The surface of acyl carrier protein covered by this nanobody was largely helical, a patch of exposed hydrophobic side chains bordered by aspartates and glutamates. All structures and binding effects described here were computed, and none was measured.

The target sequence was: MSTVEERVKKIVCEQLGVKEGDVQLTSKFVEDLGADSLDTVELVMALEEEFETEIPDEEAEKITTVQDAIDYILANQ

The starting nanobody sequence was: EVQLVESGGGLVQPGGSLTLSCAASGSTSNIEVMAWYRQAPGKKRELVAGITRGGRITYMDSVKGRFTISRDNAKNSVYLQMNSLRAEDTAVYYCAAHQFPPGYKTYWGQGTLVTVSS

Predicted structure:
Amino acid sequence: MSTVEERVKKIVCEQLGVKEGDVQLTSKFVEDLGADSLDTVELVMALEEEFETEIPDEEAEKITTVQDAIDYILANQ
Amino acid sequence: EVQLVESGGGLVQPGGSLTLSCAASGSTSNIEVMAWYRQAPGKKRELVAGITRGGRITYMDSVKGRFTISRDNAKNSVYLQMNSLRAEDTAVYYCAAHQFPPGYKTYWGQGTLVTVSS
Repeated sequence: MSTVEERVKKIVCEQLGVKEGDVQLTSKFVEDLGADSLDTVELVMALEEEFETEIPDEEAEKITTVQDAIDYILANQ
Repeated sequence: EVQLVESGGGLVQPGGSLTLSCAASGSTSNIEVMAWYRQAPGKKRELVAGITRGGRITYMDSVKGRFTISRDNAKNSVYLQMNSLRAEDTAVYYCAAHQFPPGYKTYWGQGTLVTVSS
């Protein structure tokens, strides 16, 4: 069974087309991993689907790093 | 503030076509993505199509080849041409405008019902 961290990293790699070795917890989606505006929309929706949760806009705007996404998901299980 | 006004929904037979329109007004200068979402009863809202200011487009797999999104940046408007409609396309369709950056705010329209039924 995969951890939340493992599942989030997998989604990030799939959505942004990056290698797992290039993804750190401190990686910023836009600045470090090259996400554009549409990538970020799709990433949020992929996370909502995977973890069967909703991420309100005000929370989504705070999610800028891989760690931020993991923290949100863990806090909202 | 951004306001979104949708039009074009309705009842259509399978195989038919509809065009949805959405106009954004207000503080539109940092609207980067305009998109159409839909939500059928008992299902999660899903991204149908999105388009950036620069013209990069995404579609959900089930509508590729049948739906076309387009955008008129001068009018701050987005359009969804829906062809070869199927019963499974029946849903409330929502226009959305996503800011980027800063703020990361999303603005939503009121939704327009599309019913595909014989």

Residues were numbered sequentially along each chain, without an antibody numbering scheme. At the outset, binder Val33 (CDR1) and Thr52, Arg56 and Thr58 (CDR2) surrounded target Leu38, while framework residues Tyr37 and Leu47 lay against target Met45. In CDR3, His98 met target Val41, Phe100 met target Ser37 and Thr40, and Tyr104 reached target Thr40, Ala60 and Glu61. Each design was made from, and compared with, the best binder up to that point, termed the parent sequence.

When the Thr52Trp, His98Leu and Tyr104Leu design was assessed, it was predicted to bind less strongly than the parent sequence. The original side chains had rested on target Leu38, on Val41, and on Thr40, Ala60 and Glu61, respectively. The variant could not be placed reliably on the target, so its new contacts and the share of each mutation remained unknown.

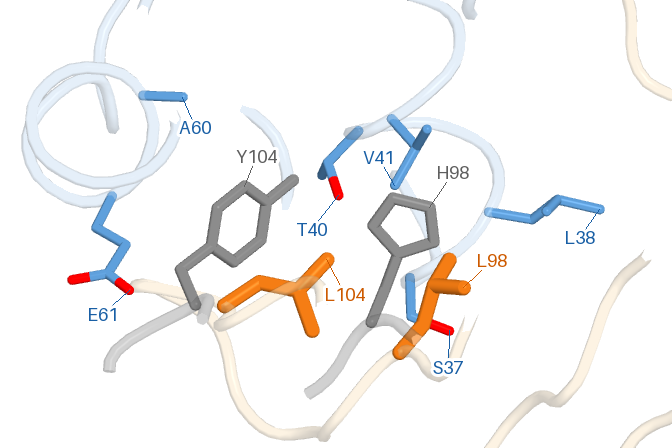
Tyr104Leu and His98Leu, with old side chains in gray, new ones in orange, and target Ser37, Leu38, Thr40, Val41, Ala60 and Glu61 in blue. Throughout, dashed lines are the polar contacts of just the one model drawn; the text counts only contacts that most of the models share.

The Thr58Ser design showed greatly improved predicted binding and became the parent sequence. Like threonine, serine lay against target Leu38 and hydrogen-bonded to target Glu42, while binder Tyr104 lost its contact with target Thr40. Removing the methyl group may have let the hydroxyl sit more comfortably, but the contacts did not explain so large a gain.

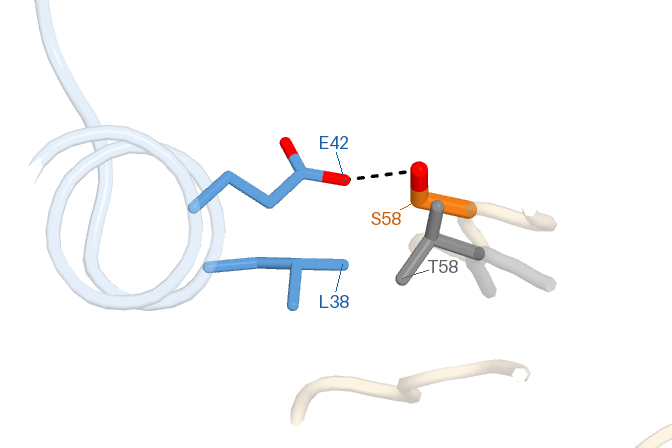
Thr58Ser beside target Leu38 and Glu42.

Arg56Tyr, Ser58Thr and Thr106Leu together were expected to make the nanobody a far looser binder. No dependable complex emerged. In the parent, Arg56 formed salt bridges with target Asp36 and Asp39, and Thr106 hydrogen-bonded to target Asp57. Tyrosine lacks the charge and leucine the hydroxyl for these roles, and the design also undid the favorable serine, so all three mutations may have contributed.

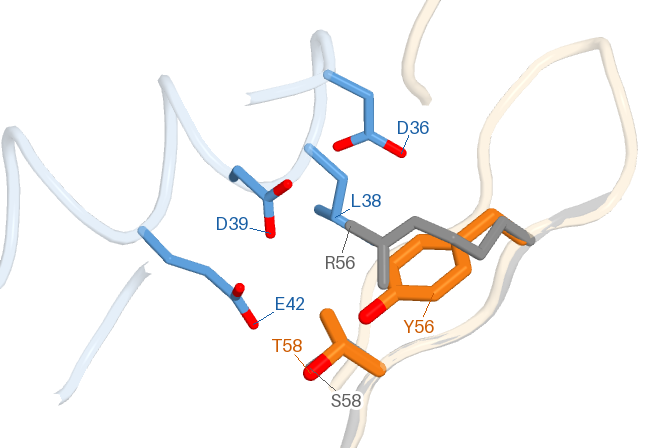
Arg56Tyr and Ser58Thr, overlaid on the earlier design's pose, with target Asp36, Leu38, Asp39 and Glu42.

As for Gly50Tyr with Ser58Asp, the pair sharply weakened predicted affinity. Binder Gly50 had only grazed target Leu38, and Ser58 had bonded to target Glu42. With the variant's placement uncertain, the reasons could only be inferred: a ring may not have fitted where glycine had been, and aspartate would have faced a carboxylate of like charge.

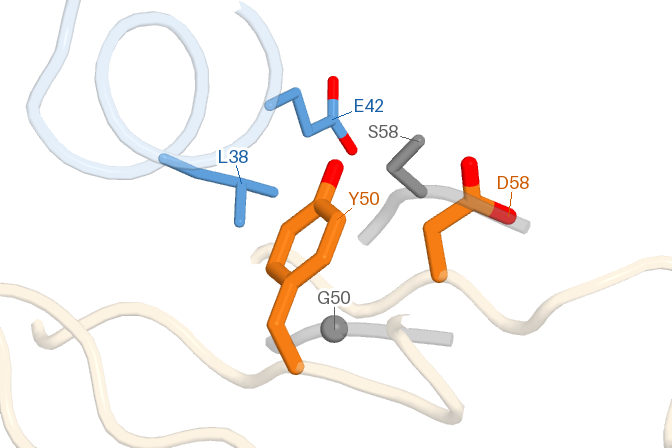
Ser58Asp and Gly50Tyr near target Leu38 and Glu42.

The design combining Ser58Gly, Phe100Leu and Thr106Asn was computed to bind far less strongly than the parent sequence. Its binding geometry was unresolved. The mutations removed the hydroxyl directed at target Glu42, replaced the aromatic ring lying on target Ser37 and Val41, and reshaped a hydrogen-bonding partner of target Asp57. Any of these could have mattered.

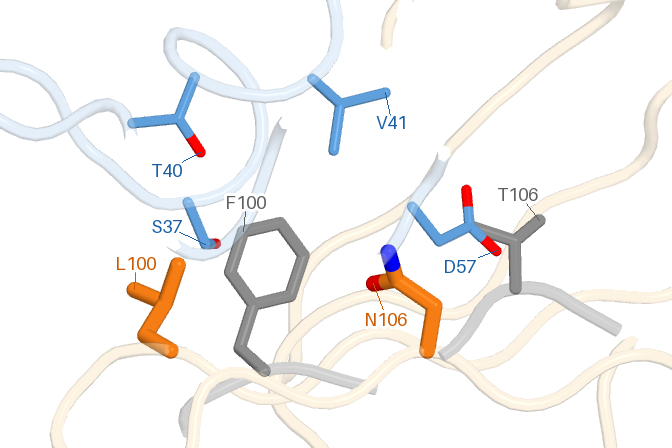
Phe100Leu and Thr106Asn with target Ser37, Thr40, Val41 and Asp57.

The Arg56Lys and Tyr104Leu design showed greatly reduced binding in the prediction. Lysine kept the salt bridge to target Asp36, but lost the one to Asp39 and the packing against Asp36 and Leu38. Binder Leu104 settled on target Val41, whereas tyrosine had covered Asp57, Ala60 and Glu61, and binder Thr106 lost its hydrogen bonds to Asp57. Arginine's broad guanidinium group probably spanned the neighboring aspartates better than an amine could, although the mutations were not tested apart.

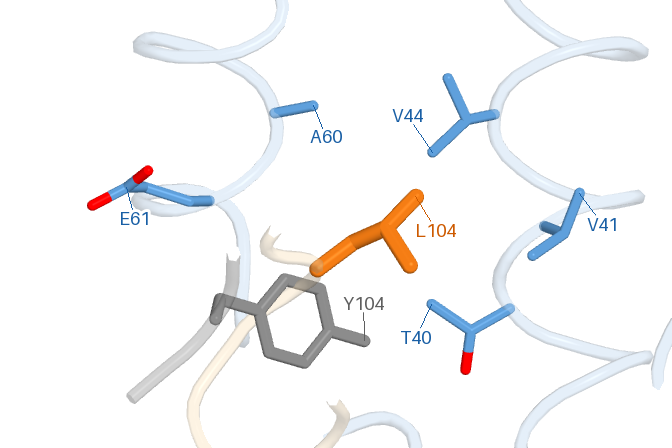
Tyr104Leu, with the old binder overlaid on the new pose, near target Thr40, Val41, Val44, Ala60 and Glu61.

Thr52Asn was predicted to make the binder neither appreciably tighter nor looser, and the parent sequence was retained. Threonine's packing against target Leu38 gave way to a hydrogen bond from asparagine to target Ser37, to which binder Glu32 now bonded as well. The polar gains apparently just offset the lost hydrophobic contact.

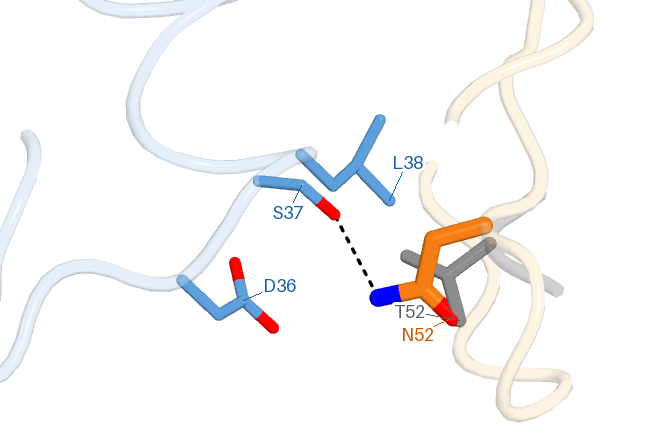
Thr52Asn beside target Asp36, Ser37 and Leu38.

In the case of Val33Trp with Arg56Lys, computed affinity fell steeply, and no trustworthy arrangement of the two proteins was found. Binder Val33 had fitted against target Ser37 and Leu38, where an indole ring may have been too bulky. Lysine again displaced the arginine that paired with target Asp36 and Asp39.

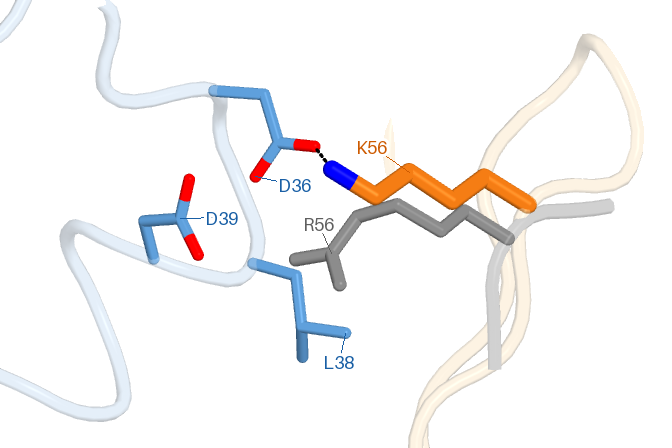
Arg56Lys with target Asp36, Leu38 and Asp39.

On assessment, the Gly50Phe and Ser58Asn design was predicted to bind much less strongly than the parent sequence. Its contacts could not be assigned. As with tyrosine, a ring at binder position 50 may have crowded target Leu38, while asparagine may have been unable to reproduce serine's hydrogen bond to target Glu42.

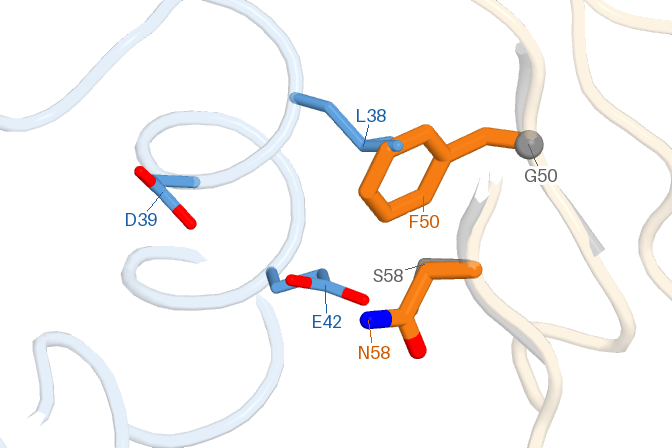
Gly50Phe and Ser58Asn, superimposed on the earlier design's pose, with target Leu38, Asp39 and Glu42.

The Val33Ile and Arg56Tyr design showed much poorer modelled binding and took up no well-defined position on the target. Isoleucine added only one carbon beside target Ser37 and Leu38, whereas tyrosine removed the positive charge facing target Asp36 and Asp39. Lost salt bridges were a plausible cause, though crowding at binder position 33 could not be excluded.

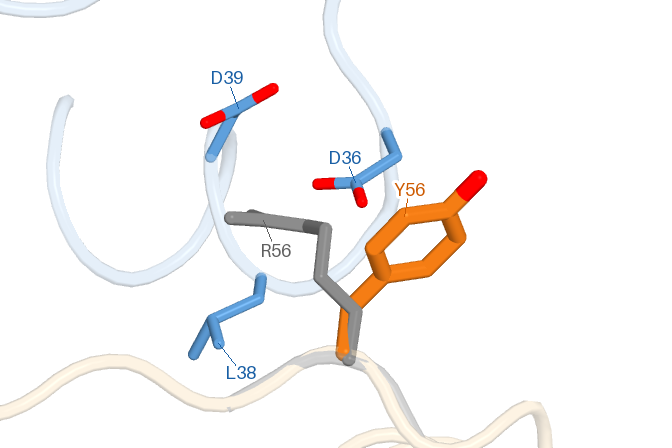
Arg56Tyr, overlaid on the earlier design's pose, with target Asp36, Leu38 and Asp39.

Gly54Asp, Gly103Ala and Tyr104Arg were expected to make the nanobody a tighter binder, and all three entered the parent sequence. Arg104 preserved tyrosine's packing against target Asp57, Ala60 and Glu61, and added a salt bridge to Asp57 and a backbone hydrogen bond with Glu61. Before and after mutation, binder position 54 made no lasting target contact and position 103 merely brushed Glu61. A long cationic side chain on this acidic patch was the likeliest explanation, but no design isolated it.

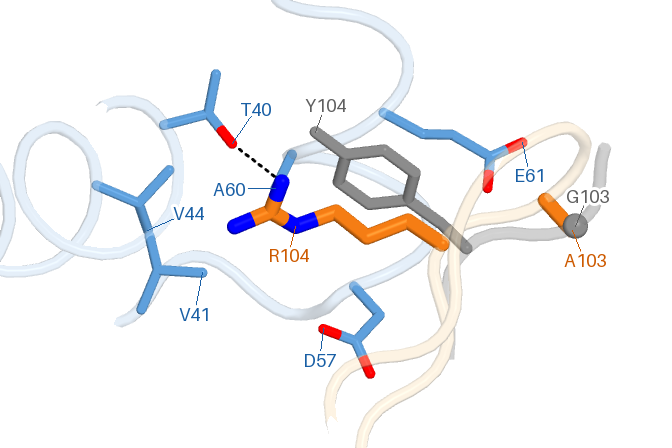
Tyr104Arg and Gly103Ala with target Thr40, Val41, Val44, Asp57, Ala60 and Glu61.

Glu32Asp, for its part, left predicted affinity about where it was and was not adopted. The CDR1 glutamate had leaned on target Ser37, and the shorter aspartate hydrogen-bonded to it instead. With charge and partner both conserved, the exchange appeared to be an even one.

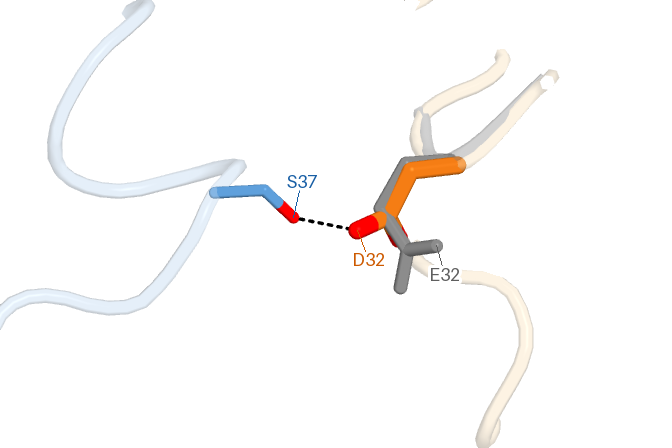
Glu32Asp beside target Ser37.

The Thr52Asn and Gln99Glu design was computed to bind about as strongly as the parent sequence, which was kept. Asn52 traded contact with target Leu38 for hydrogen bonds to target Asp36 and Ser37, while position 99 stayed out of steady contact. Binder Glu32 gained a hydrogen bond to Ser37, and binder Val33 and Leu47 reached target Val41 and Glu42, respectively. However, binder Arg104 lost its salt bridge to target Asp57, perhaps cancelling these gains.

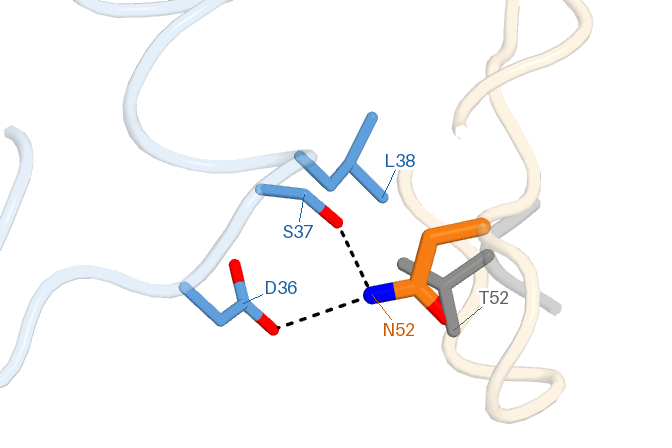
Thr52Asn with target Asp36, Ser37 and Leu38.

The design uniting Glu32Asp, Thr52Asn and Gln99Glu showed greatly reduced predicted binding. Asp32 rested on and bonded to target Ser37, but Asn52 left target Leu38 and only skimmed Asp36, and Glu99 scarcely reached Ser37. Binder Phe100 came away from target Ser37 and Val41, and binder Arg56 stopped packing against Asp36. New contacts joined binder Lys44, Pro101 and Arg104 to the target's Thr53 backbone, Val30 and Thr64, respectively, suggesting that the nanobody had shifted. Mutations tolerated in separate designs were thus not tolerated together.

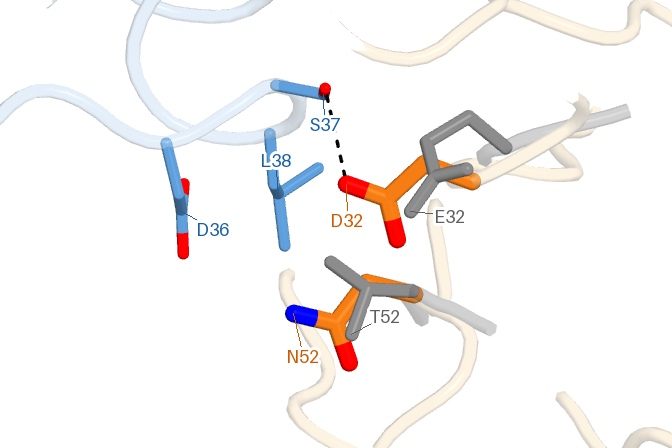
Thr52Asn and Glu32Asp near target Asp36, Ser37 and Leu38.

Val33Tyr, Gly50Ala and Arg104Tyr were predicted to yield a far looser binder, for which no credible bound structure was obtained. The first two mutations added bulk near target Leu38, and the third gave up the charge that paired with target Asp57. Because Tyr104 had supported a defined complex in earlier parents, crowding around Leu38 probably contributed.

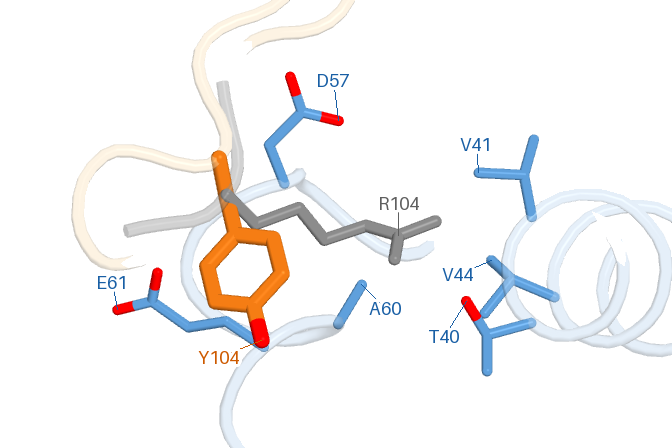
Arg104Tyr with target Thr40, Val41, Val44, Asp57, Ala60 and Glu61.

Taken alone, Gln99Glu left computed affinity essentially unchanged and was not carried forward. Neither glutamine nor glutamate at this CDR3 position engaged the target consistently, which may explain why an extra negative charge cost little against so acidic a protein.

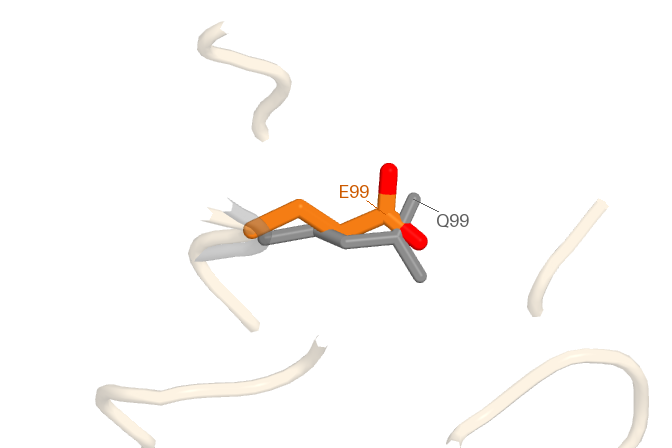
Gln99Glu, with no target residue near enough to be drawn.

The Thr52Asn and Pro101Glu design was predicted to bind more strongly than the parent sequence, and both mutations were kept. Asn52 again exchanged contact with target Leu38 for hydrogen bonds to target Asp36 and Ser37. Binder Glu32 bonded to Ser37, and binder Val33 and Leu47 gained packing against target Val41 and Glu42, this time with the Arg104 salt bridge intact. Position 101 had no persistent target contact as either residue, so any contribution was presumably indirect, perhaps through the shape of CDR3.

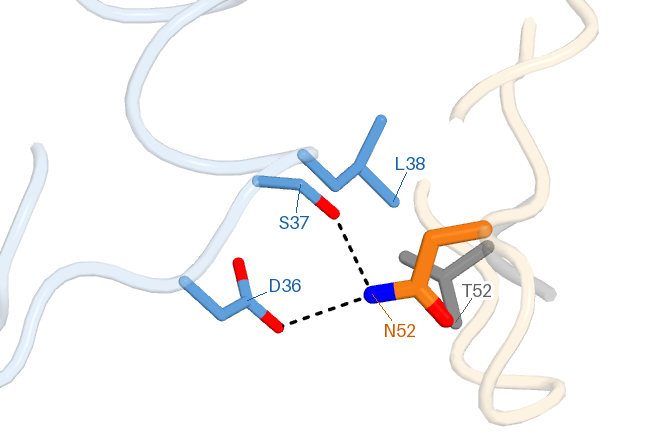
Thr52Asn alongside target Asp36, Ser37 and Leu38.

This design was the best overall, carrying Thr52Asn, Gly54Asp, Thr58Ser, Pro101Glu, Gly103Ala and Tyr104Arg. It was predicted to bind far better than the starting nanobody, and its interface was modelled with confidence.

Its sequence was: EVQLVESGGGLVQPGGSLTLSCAASGSTSNIEVMAWYRQAPGKKRELVAGINRDGRISYMDSVKGRFTISRDNAKNSVYLQMNSLRAEDTAVYYCAAHQFEPARKTYWGQGTLVTVSS

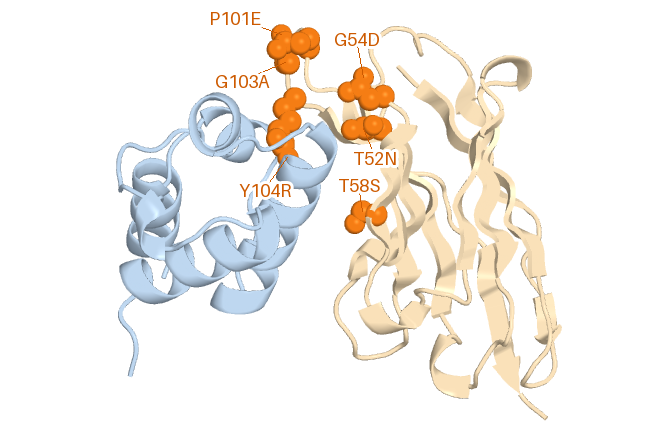
The whole final complex, with the target in pale blue, the binder in pale orange and side chains that differ from the start as orange spheres.

Overall, the predictions favored a binder that covered the target's hydrophobic patch closely and met its acidic border with arginines and hydroxyl groups. Binder Arg56 paired with target Asp36 and Asp39 at one edge, while binder Arg104 and Thr106 held target Asp57 at another. Between them, binder Val33, His98 and Phe100 covered target Val41, and binder Tyr37 and Leu47 covered target Met45. The clearest single preference was for serine at binder position 58, a small hydrogen-bond donor beside target Leu38 and Glu42. Asparagine at binder position 52 could bond to target Asp36 and Ser37, but its value depended on the accompanying mutations.

The predictions disfavored designs that enlarged binder Val33 or Gly50 near target Leu38, replaced Arg56 or Ser58, or put leucine at position 104, although these changes were always made in combination with others. Acidic side chains were accepted at binder positions 54, 99 and 101, which lacked steady target contact, but even neutral mutations could not be assumed to remain neutral once combined.